The target is a bacterial SRPBCC family protein.

Target sequence: MHRFATAIALFSAAPVAAEVVETRADGFVTRDTVTVATTSMKTWLALTKPGDWWTDAHTWSGDASNMTLVPQAGGCFCEKVPGEDRKDGFSLDGSVQHMTVIQSYPLKVLRMRGGLGPLQGEPATGVLTITLKGVEGGTRVLWEYNVGGPMRYKIDEISKAVDGVMTQQLRALRDHLGPLDTAEDRETAATENPSPDSLEAEIDSLGQD

Starting minibinder sequence: MFTPEQRRQRREIKRELRRLRRKLENSDNPEARWAFYHAVEMLRNGAAPRHFGAALRILRGLLAR

Structure prediction before any mutation:
Amino acid sequence: MHRFATAIALFSAAPVAAEVVETRADGFVTRDTVTVATTSMKTWLALTKPGDWWTDAHTWSGDASNMTLVPQAGGCFCEKVPGEDRKDGFSLDGSVQHMTVIQSYPLKVLRMRGGLGPLQGEPATGVLTITLKGVEGGTRVLWEYNVGGPMRYKIDEISKAVDGVMTQQLRALRDHLGPLDTAEDRETAATENPSPDSLEAEIDSLGQD
Amino acid sequence: MFTPEQRRQRREIKRELRRLRRKLENSDNPEARWAFYHAVEMLRNGAAPRHFGAALRILRGLLAR
């Protein structure tokens, strides 16, 4: 009667990419996930050391090793901008705040507020929520970036640009920790964490643990 | 303040970004758009030429197609 099984499998492949999951007149939400072949502890420690994996091209100094992150509420995800070398060996370093930590639940959630990259010069800001879940063989990492407020960029253009870079940074973390390469990886991101329903699903799952 | 050499290098970066902007207008690559906007903010903020290397390298690669 029905020959639909093949068509259903094709749809599951499409949602594995990072995506803009919501747009508004002055904002958008991006979401992406990866799975890494290591423990939640090692994954958490890597998140607190962005200098080890963040892409140099997405920094203000050109060198990601200048980045630090203090994983406590009020802590800075910051970057040192080295000053010029001087004859007396003294230099005046600048600094950039990428984000401020607003929640830190070790091994579970790191939430930060800030406008990344070109958004930093806009009244708009964003909230990046990074969630860790233990899975068979490793740890799943979900990145959700909720951006809002006035900006000089067109939403349809900047949202795609932000989504692309958030994907790149999450992939850099994955490559640093060792990817857990499974097809389930792509399907799980699509089915478990839609925009508002993803939050509702997280709330429902808390009763089980 | 920038030295004369640094001012020349910043002028070269501005000229390169203008050329790359024209390529960007014909590109649908969102990463290239981010890299371009980021480099423009670096100029507005008075970044020294030495800070542009990684951003320009990625932008050139993304728009070379």

Every structure and outcome described here is computed, so whatever is said about binding is a prediction and not a measurement.

With the starting design as the reference, what does glycine in place of Ala55 do in the binder's third helix?

Prediction: The variant scores level with the reference, and alanine stays. Either residue only grazes the target's Ala57, so the methyl group appears to contribute little.

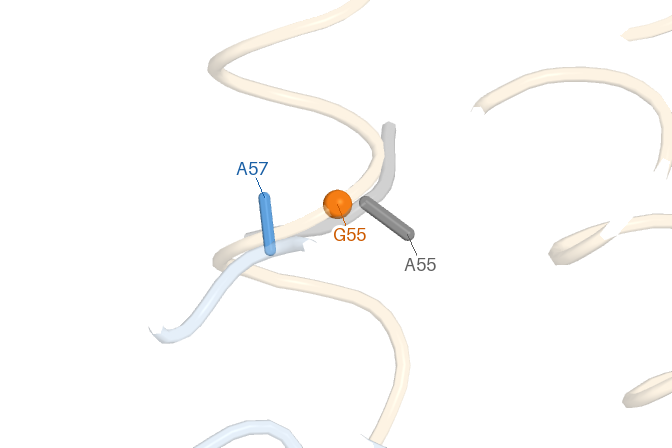
Glycine in place of binder Ala55, with the old side chain in gray, the new residue in orange and target Ala57 in blue. Dashes in these pictures mark polar contacts in a single prediction; a bond that most other predictions lack is treated as absent in the text.

What about serine in place of Ile58, one turn along the same helix?

Prediction: A large predicted gain, and this variant becomes the reference. Isoleucine rests against Ala57 in a target loop, whereas serine hardly reaches it. Elsewhere, binder Glu31 meets target Gly164, and binder Trp34 leaves target Leu116. A small polar residue may let the helices settle more comfortably, but the contacts alone do not explain so large an effect.

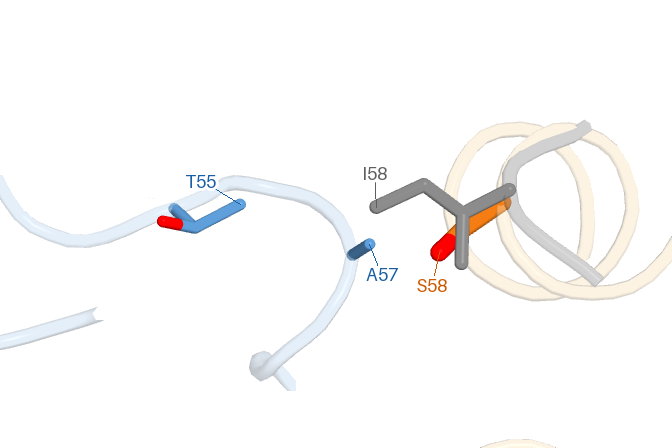
Serine in place of binder Ile58, with target Thr55 and Ala57.

How does isoleucine in place of Ala35 fare in the binder's second helix?

Prediction: It scores far above the reference and is carried forward with Ser58. Alanine has no consistent partner, while isoleucine reaches the target's His58, probably burying part of that ring under its branched hydrocarbon. Binder Glu31 also gains a hydrogen bond to His58 and leaves target Gly164. Along the target's helix, binder Pro30 shifts from Lys160 to Gly164, and binder Arg33 from Glu157 to Ala161.

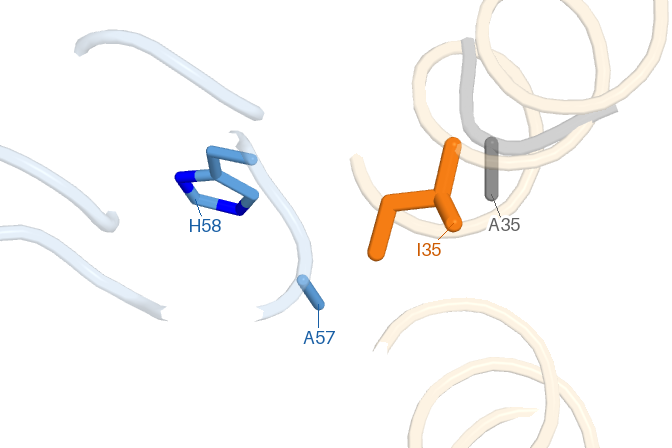
Isoleucine in place of binder Ala35, with target Ala57 and His58.

Back in the third helix, what follows from asparagine in place of Ala54?

Prediction: A predicted loss, so alanine remains. Alanine lies against the target's Asp56 and Gly62. Asparagine keeps the Asp56 contact and forms a hydrogen bond to the Gly62 backbone. That bond may not repay the cost of fitting a larger side chain here and stripping water from its amide.

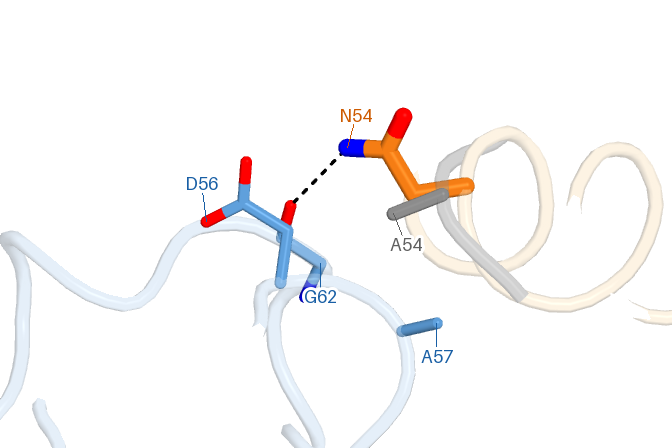
Asparagine in place of binder Ala54, with target Asp56, Ala57 and Gly62.

Where does leucine in place of the binder's Ala55 rank?

Prediction: About even with the reference, which is unchanged. Despite its length, leucine only brushes target Ala57, as alanine does, so the added hydrophobic surface seems to find no partner.

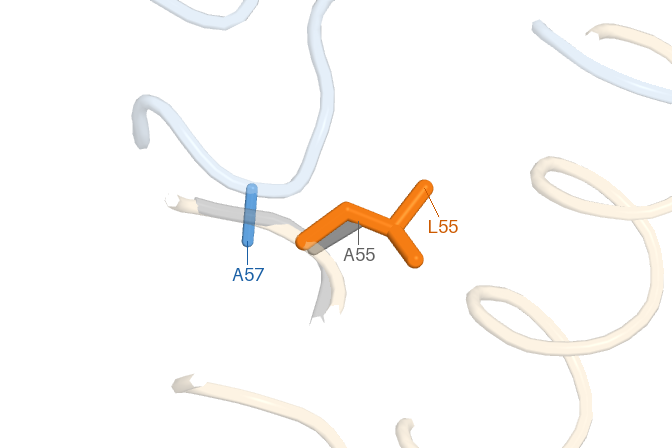
Leucine in place of binder Ala55, with target Ala57.

What happens with methionine in place of His38, in the second helix?

Prediction: No appreciable change, and histidine is kept. Histidine sits against the target's Thr59 and Trp60 and forms a hydrogen bond to the Thr59 backbone. Methionine gives up the bond but keeps both neighbours and adds target Gly117, while binder Pro30 loses target Gly164. The nonpolar contact of a flexible chain plausibly offsets the missing bond.

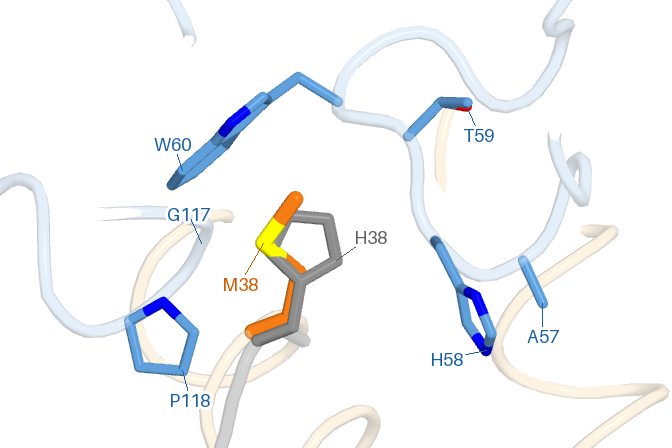
Methionine in place of binder His38, with target residues including Thr59, Trp60 and Gly117.

And phenylalanine in place of the same His38?

Prediction: This variant scores below the reference and is set aside. The ring touches target His58, Gly117 and Pro118 as well as Thr59 and Trp60, but cannot make the backbone hydrogen bond. Since methionine does without that bond, the likelier problem is the fit of a bulky, rigid ring between the target's loops.

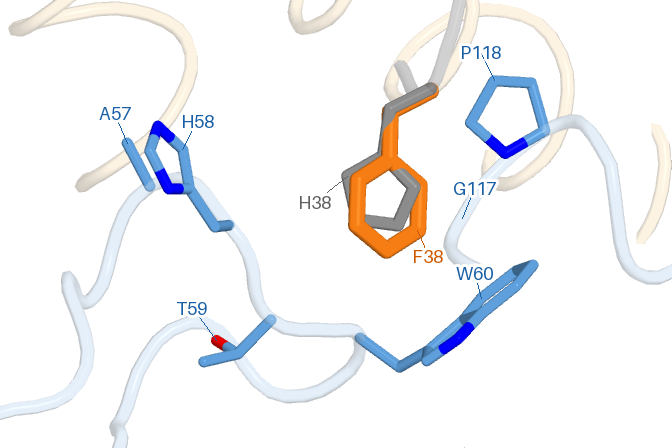
Phenylalanine in place of binder His38, with target residues including His58, Thr59, Trp60, Gly117 and Pro118.

Near the start of the second helix, what is the effect of proline in place of Glu31?

Prediction: The result is a predicted loss, and glutamate stays. Glutamate forms a hydrogen bond to target His58 and leans on target Gln168, and proline exchanges both for contact with Gly164. Binder Pro30 slips from target Gly164 to Lys160, and binder His38 loses its packing against target Thr59. The missing bond to His58 is a plausible cause, though consecutive prolines may also constrain the backbone.

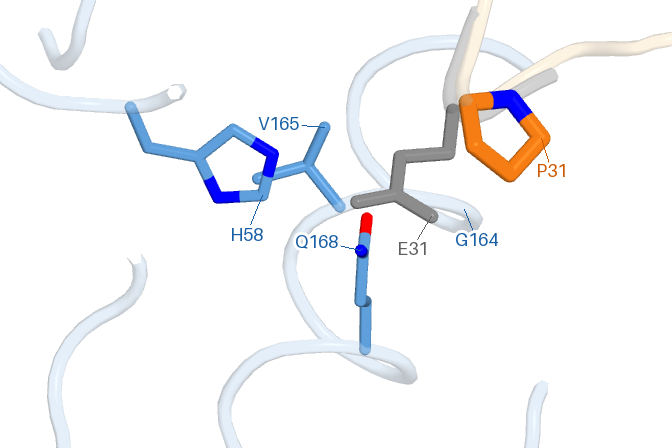
Proline in place of binder Glu31, with target His58, Gly164, Val165 and Gln168.

What comes of histidine in place of Ala48, in the loop between the binder's second and third helices?

Prediction: It roughly ties with the reference and is not adopted. Alanine scarcely meets the target's Glu84, whereas histidine lies against it and forms a hydrogen bond. Binder Arg50, however, loses its salt bridge to Glu84 and gains a bond to the target's Gly83 backbone. The two binder residues appear to compete for one carboxylate.

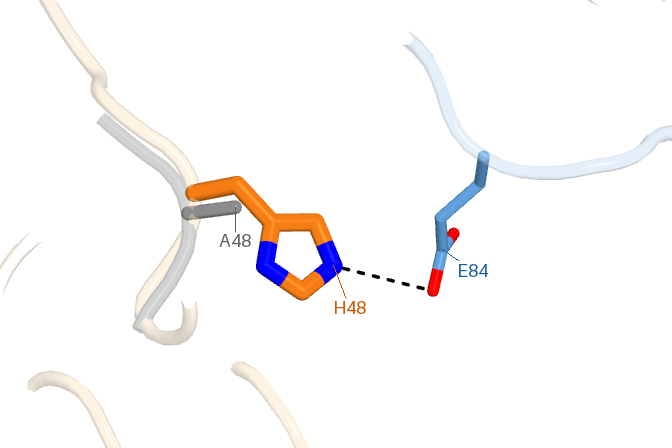
Histidine in place of binder Ala48, with target Glu84.

How does the binder respond to tryptophan in place of Ala55?

Prediction: With a large predicted loss, so alanine again remains. Tryptophan, like alanine, makes only glancing contact with target Ala57. On the second helix, binder Pro30 and Arg33 lose target Gly164 and Ala161, respectively. Given that glycine and leucine are tolerated, the much bigger indole may disturb how the binder's helices sit together.

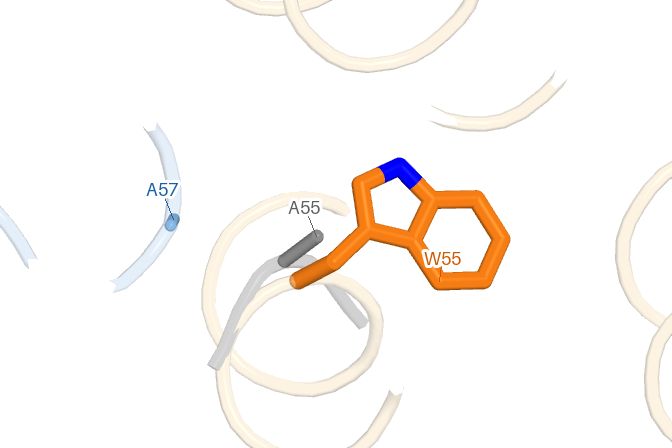
Tryptophan in place of binder Ala55, with target Ala57.

What if the second helix takes both leucine in place of Ile35 and threonine in place of Tyr37?

Prediction: The pair scores below the reference, and neither substitution is kept. Leucine preserves the contact with target His58. Tyrosine spans the target's Pro118, Tyr153, Ile158 and Ala161, of which threonine reaches only Pro118. Among nearby shifts, binder Trp34 trades target His58 for Ile158, and binder Arg33 loses Ala161. Removing the aromatic ring from this hydrophobic patch is the likelier cause, although neither substitution is tested alone.

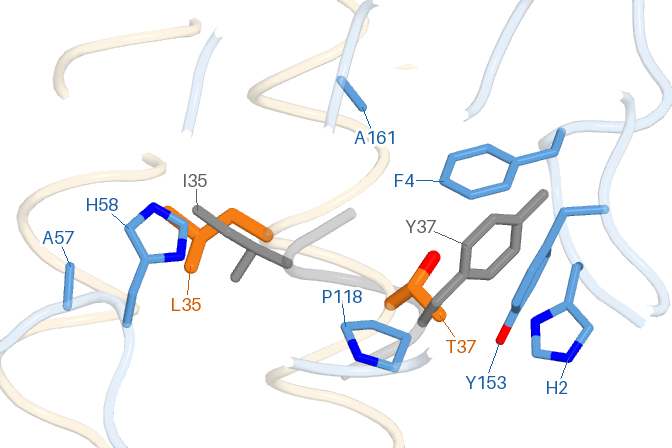
Leucine in place of binder Ile35 and threonine in place of binder Tyr37, with target residues including His58, Pro118, Tyr153 and Ala161.

What does a charge reversal do, with lysine in place of the binder's Glu31?

Prediction: Lysine scores below glutamate, and the reference stands. It stays against target Gln168 and adds a hydrogen bond there, but the bond to target His58 disappears. As with proline, binder Pro30 moves to target Lys160 and binder His38 loses its packing against target Thr59. The shared pattern suggests that the link from Glu31 to His58 helps position the second helix.

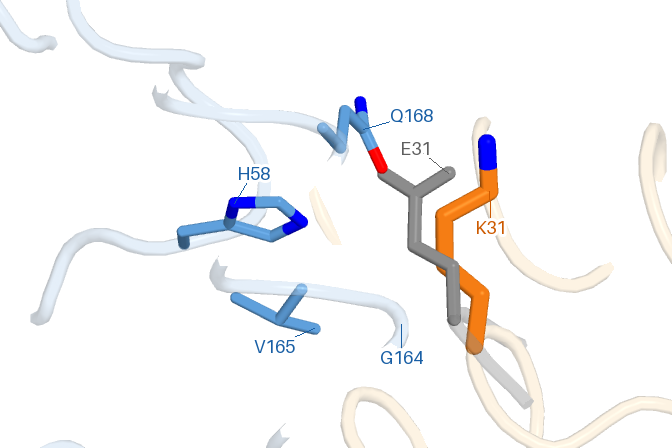
Lysine in place of binder Glu31, with target His58, Gly164, Val165 and Gln168.

At opposite ends of the second helix, how do glycine in place of Pro30 and alanine in place of Asn45 fare together?

Prediction: They bring a predicted gain, and both enter the reference. Proline rests on target Gly164, while glycine only skims Lys160, Ala161 and Gly164. Binder position 45 remains at the fringe of target Trp60. Binder Glu31 gains contact with target Val165, and binder His38 no longer nestles against target Thr59. Glycine may relax the start of the helix, and alanine generally favors helices more than asparagine does, but the credit cannot be assigned to either.

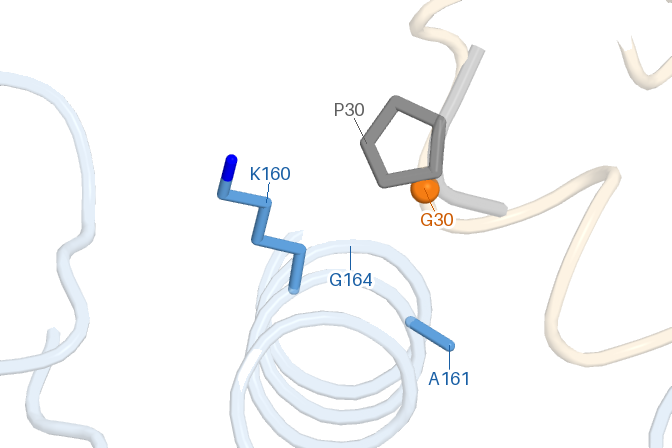
Glycine in place of binder Pro30, with target Lys160, Ala161 and Gly164.

What results from phenylalanine in place of Tyr37 in the second helix, combined with leucine in place of His51 in the third?

Prediction: The variant scores on a par with the reference and does not replace it. Phenylalanine covers the same hydrophobic patch as tyrosine, without the hydrogen bond to target Glu157. Leucine keeps histidine's contacts with target Ser61 and Val81, without the bond to the Ser61 backbone. Packing seems to matter more than these bonds, though opposing effects could cancel.

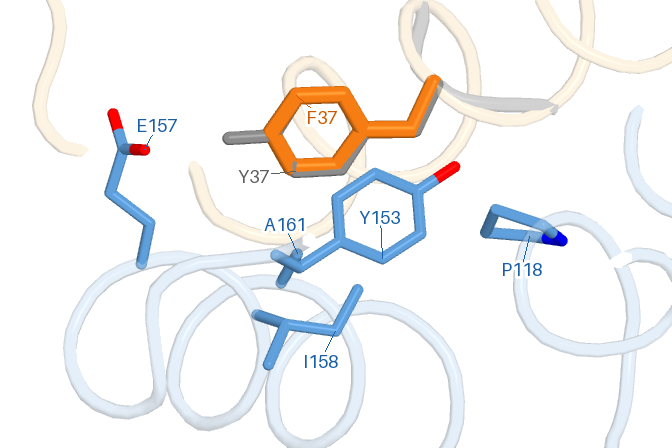
Phenylalanine in place of binder Tyr37, with target Pro118, Tyr153, Glu157, Ile158 and Ala161.

How does leucine in place of Ile35 perform alongside lysine in place of Arg50, in the third helix?

Prediction: Essentially no change, so the reference keeps Ile35 and Arg50. Leucine contacts target Ala57 instead of His58. Lysine retains the salt bridge to target Glu84, though not arginine's packing there, and bonds to the backbone of Gly83 instead of Pro82. Binder His51 and Ala54 pick up target Pro82 and Ala57, while binder Glu31 and Trp34 lose packing against target His58 and Leu116. These exchanges apparently balance.

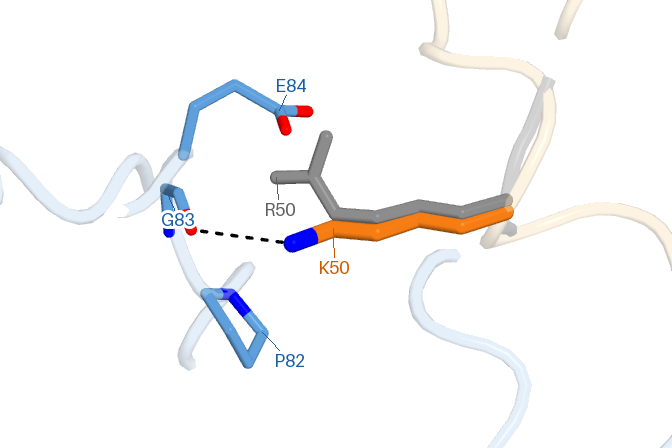
Lysine in place of binder Arg50, with target Pro82, Gly83 and Glu84.

The highest-ranked variant carries glycine in place of Pro30, isoleucine in place of Ala35, alanine in place of Asn45 and serine in place of Ile58. It scores far above the starting design, and its interface is predicted with confidence.

Final sequence: MFTPEQRRQRREIKRELRRLRRKLENSDNGEARWIFYHAVEMLRAGAAPRHFGAALRSLRGLLAR

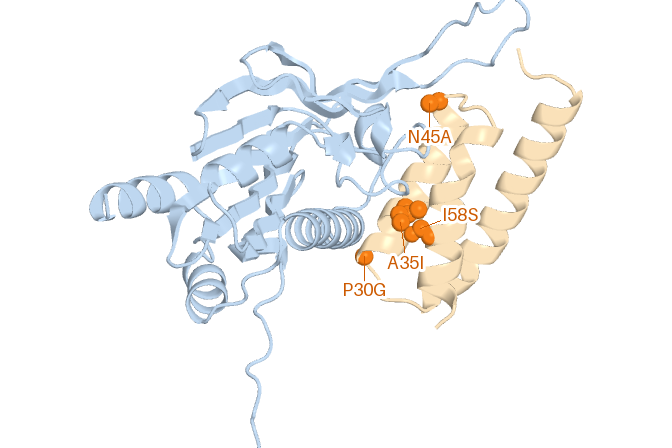
The whole final complex, with the target in pale blue, the binder in pale orange and the side chains that differ from the start as orange spheres.

What, then, does this target want from a binder? The predictions favor a second helix with a broad hydrophobic face. Binder Trp34, never varied here, lies among target His58, the loop from Leu116 to Pro118, and the helical Ala161, Val162 and Val165. Beside it, the favored residues are an aromatic at position 37 for the patch around target Tyr153 and Ile158, a sizeable aliphatic such as isoleucine at 35, and glutamate at 31 to bond with target His58. Histidine or methionine suits position 38, next to target Trp60. Gly30 and Ala45 are favored as a pair.

On the binder's third helix, the predictions favor small residues facing the target's loop around Ala57, namely alanine at 54 and serine at 58. Either arginine or lysine at 50 can pair with target Glu84. The choices to avoid, by these predictions, are proline or lysine at 31, phenylalanine at 38, asparagine at 54, tryptophan at 55, isoleucine at 58 and, probably, a short side chain at 37.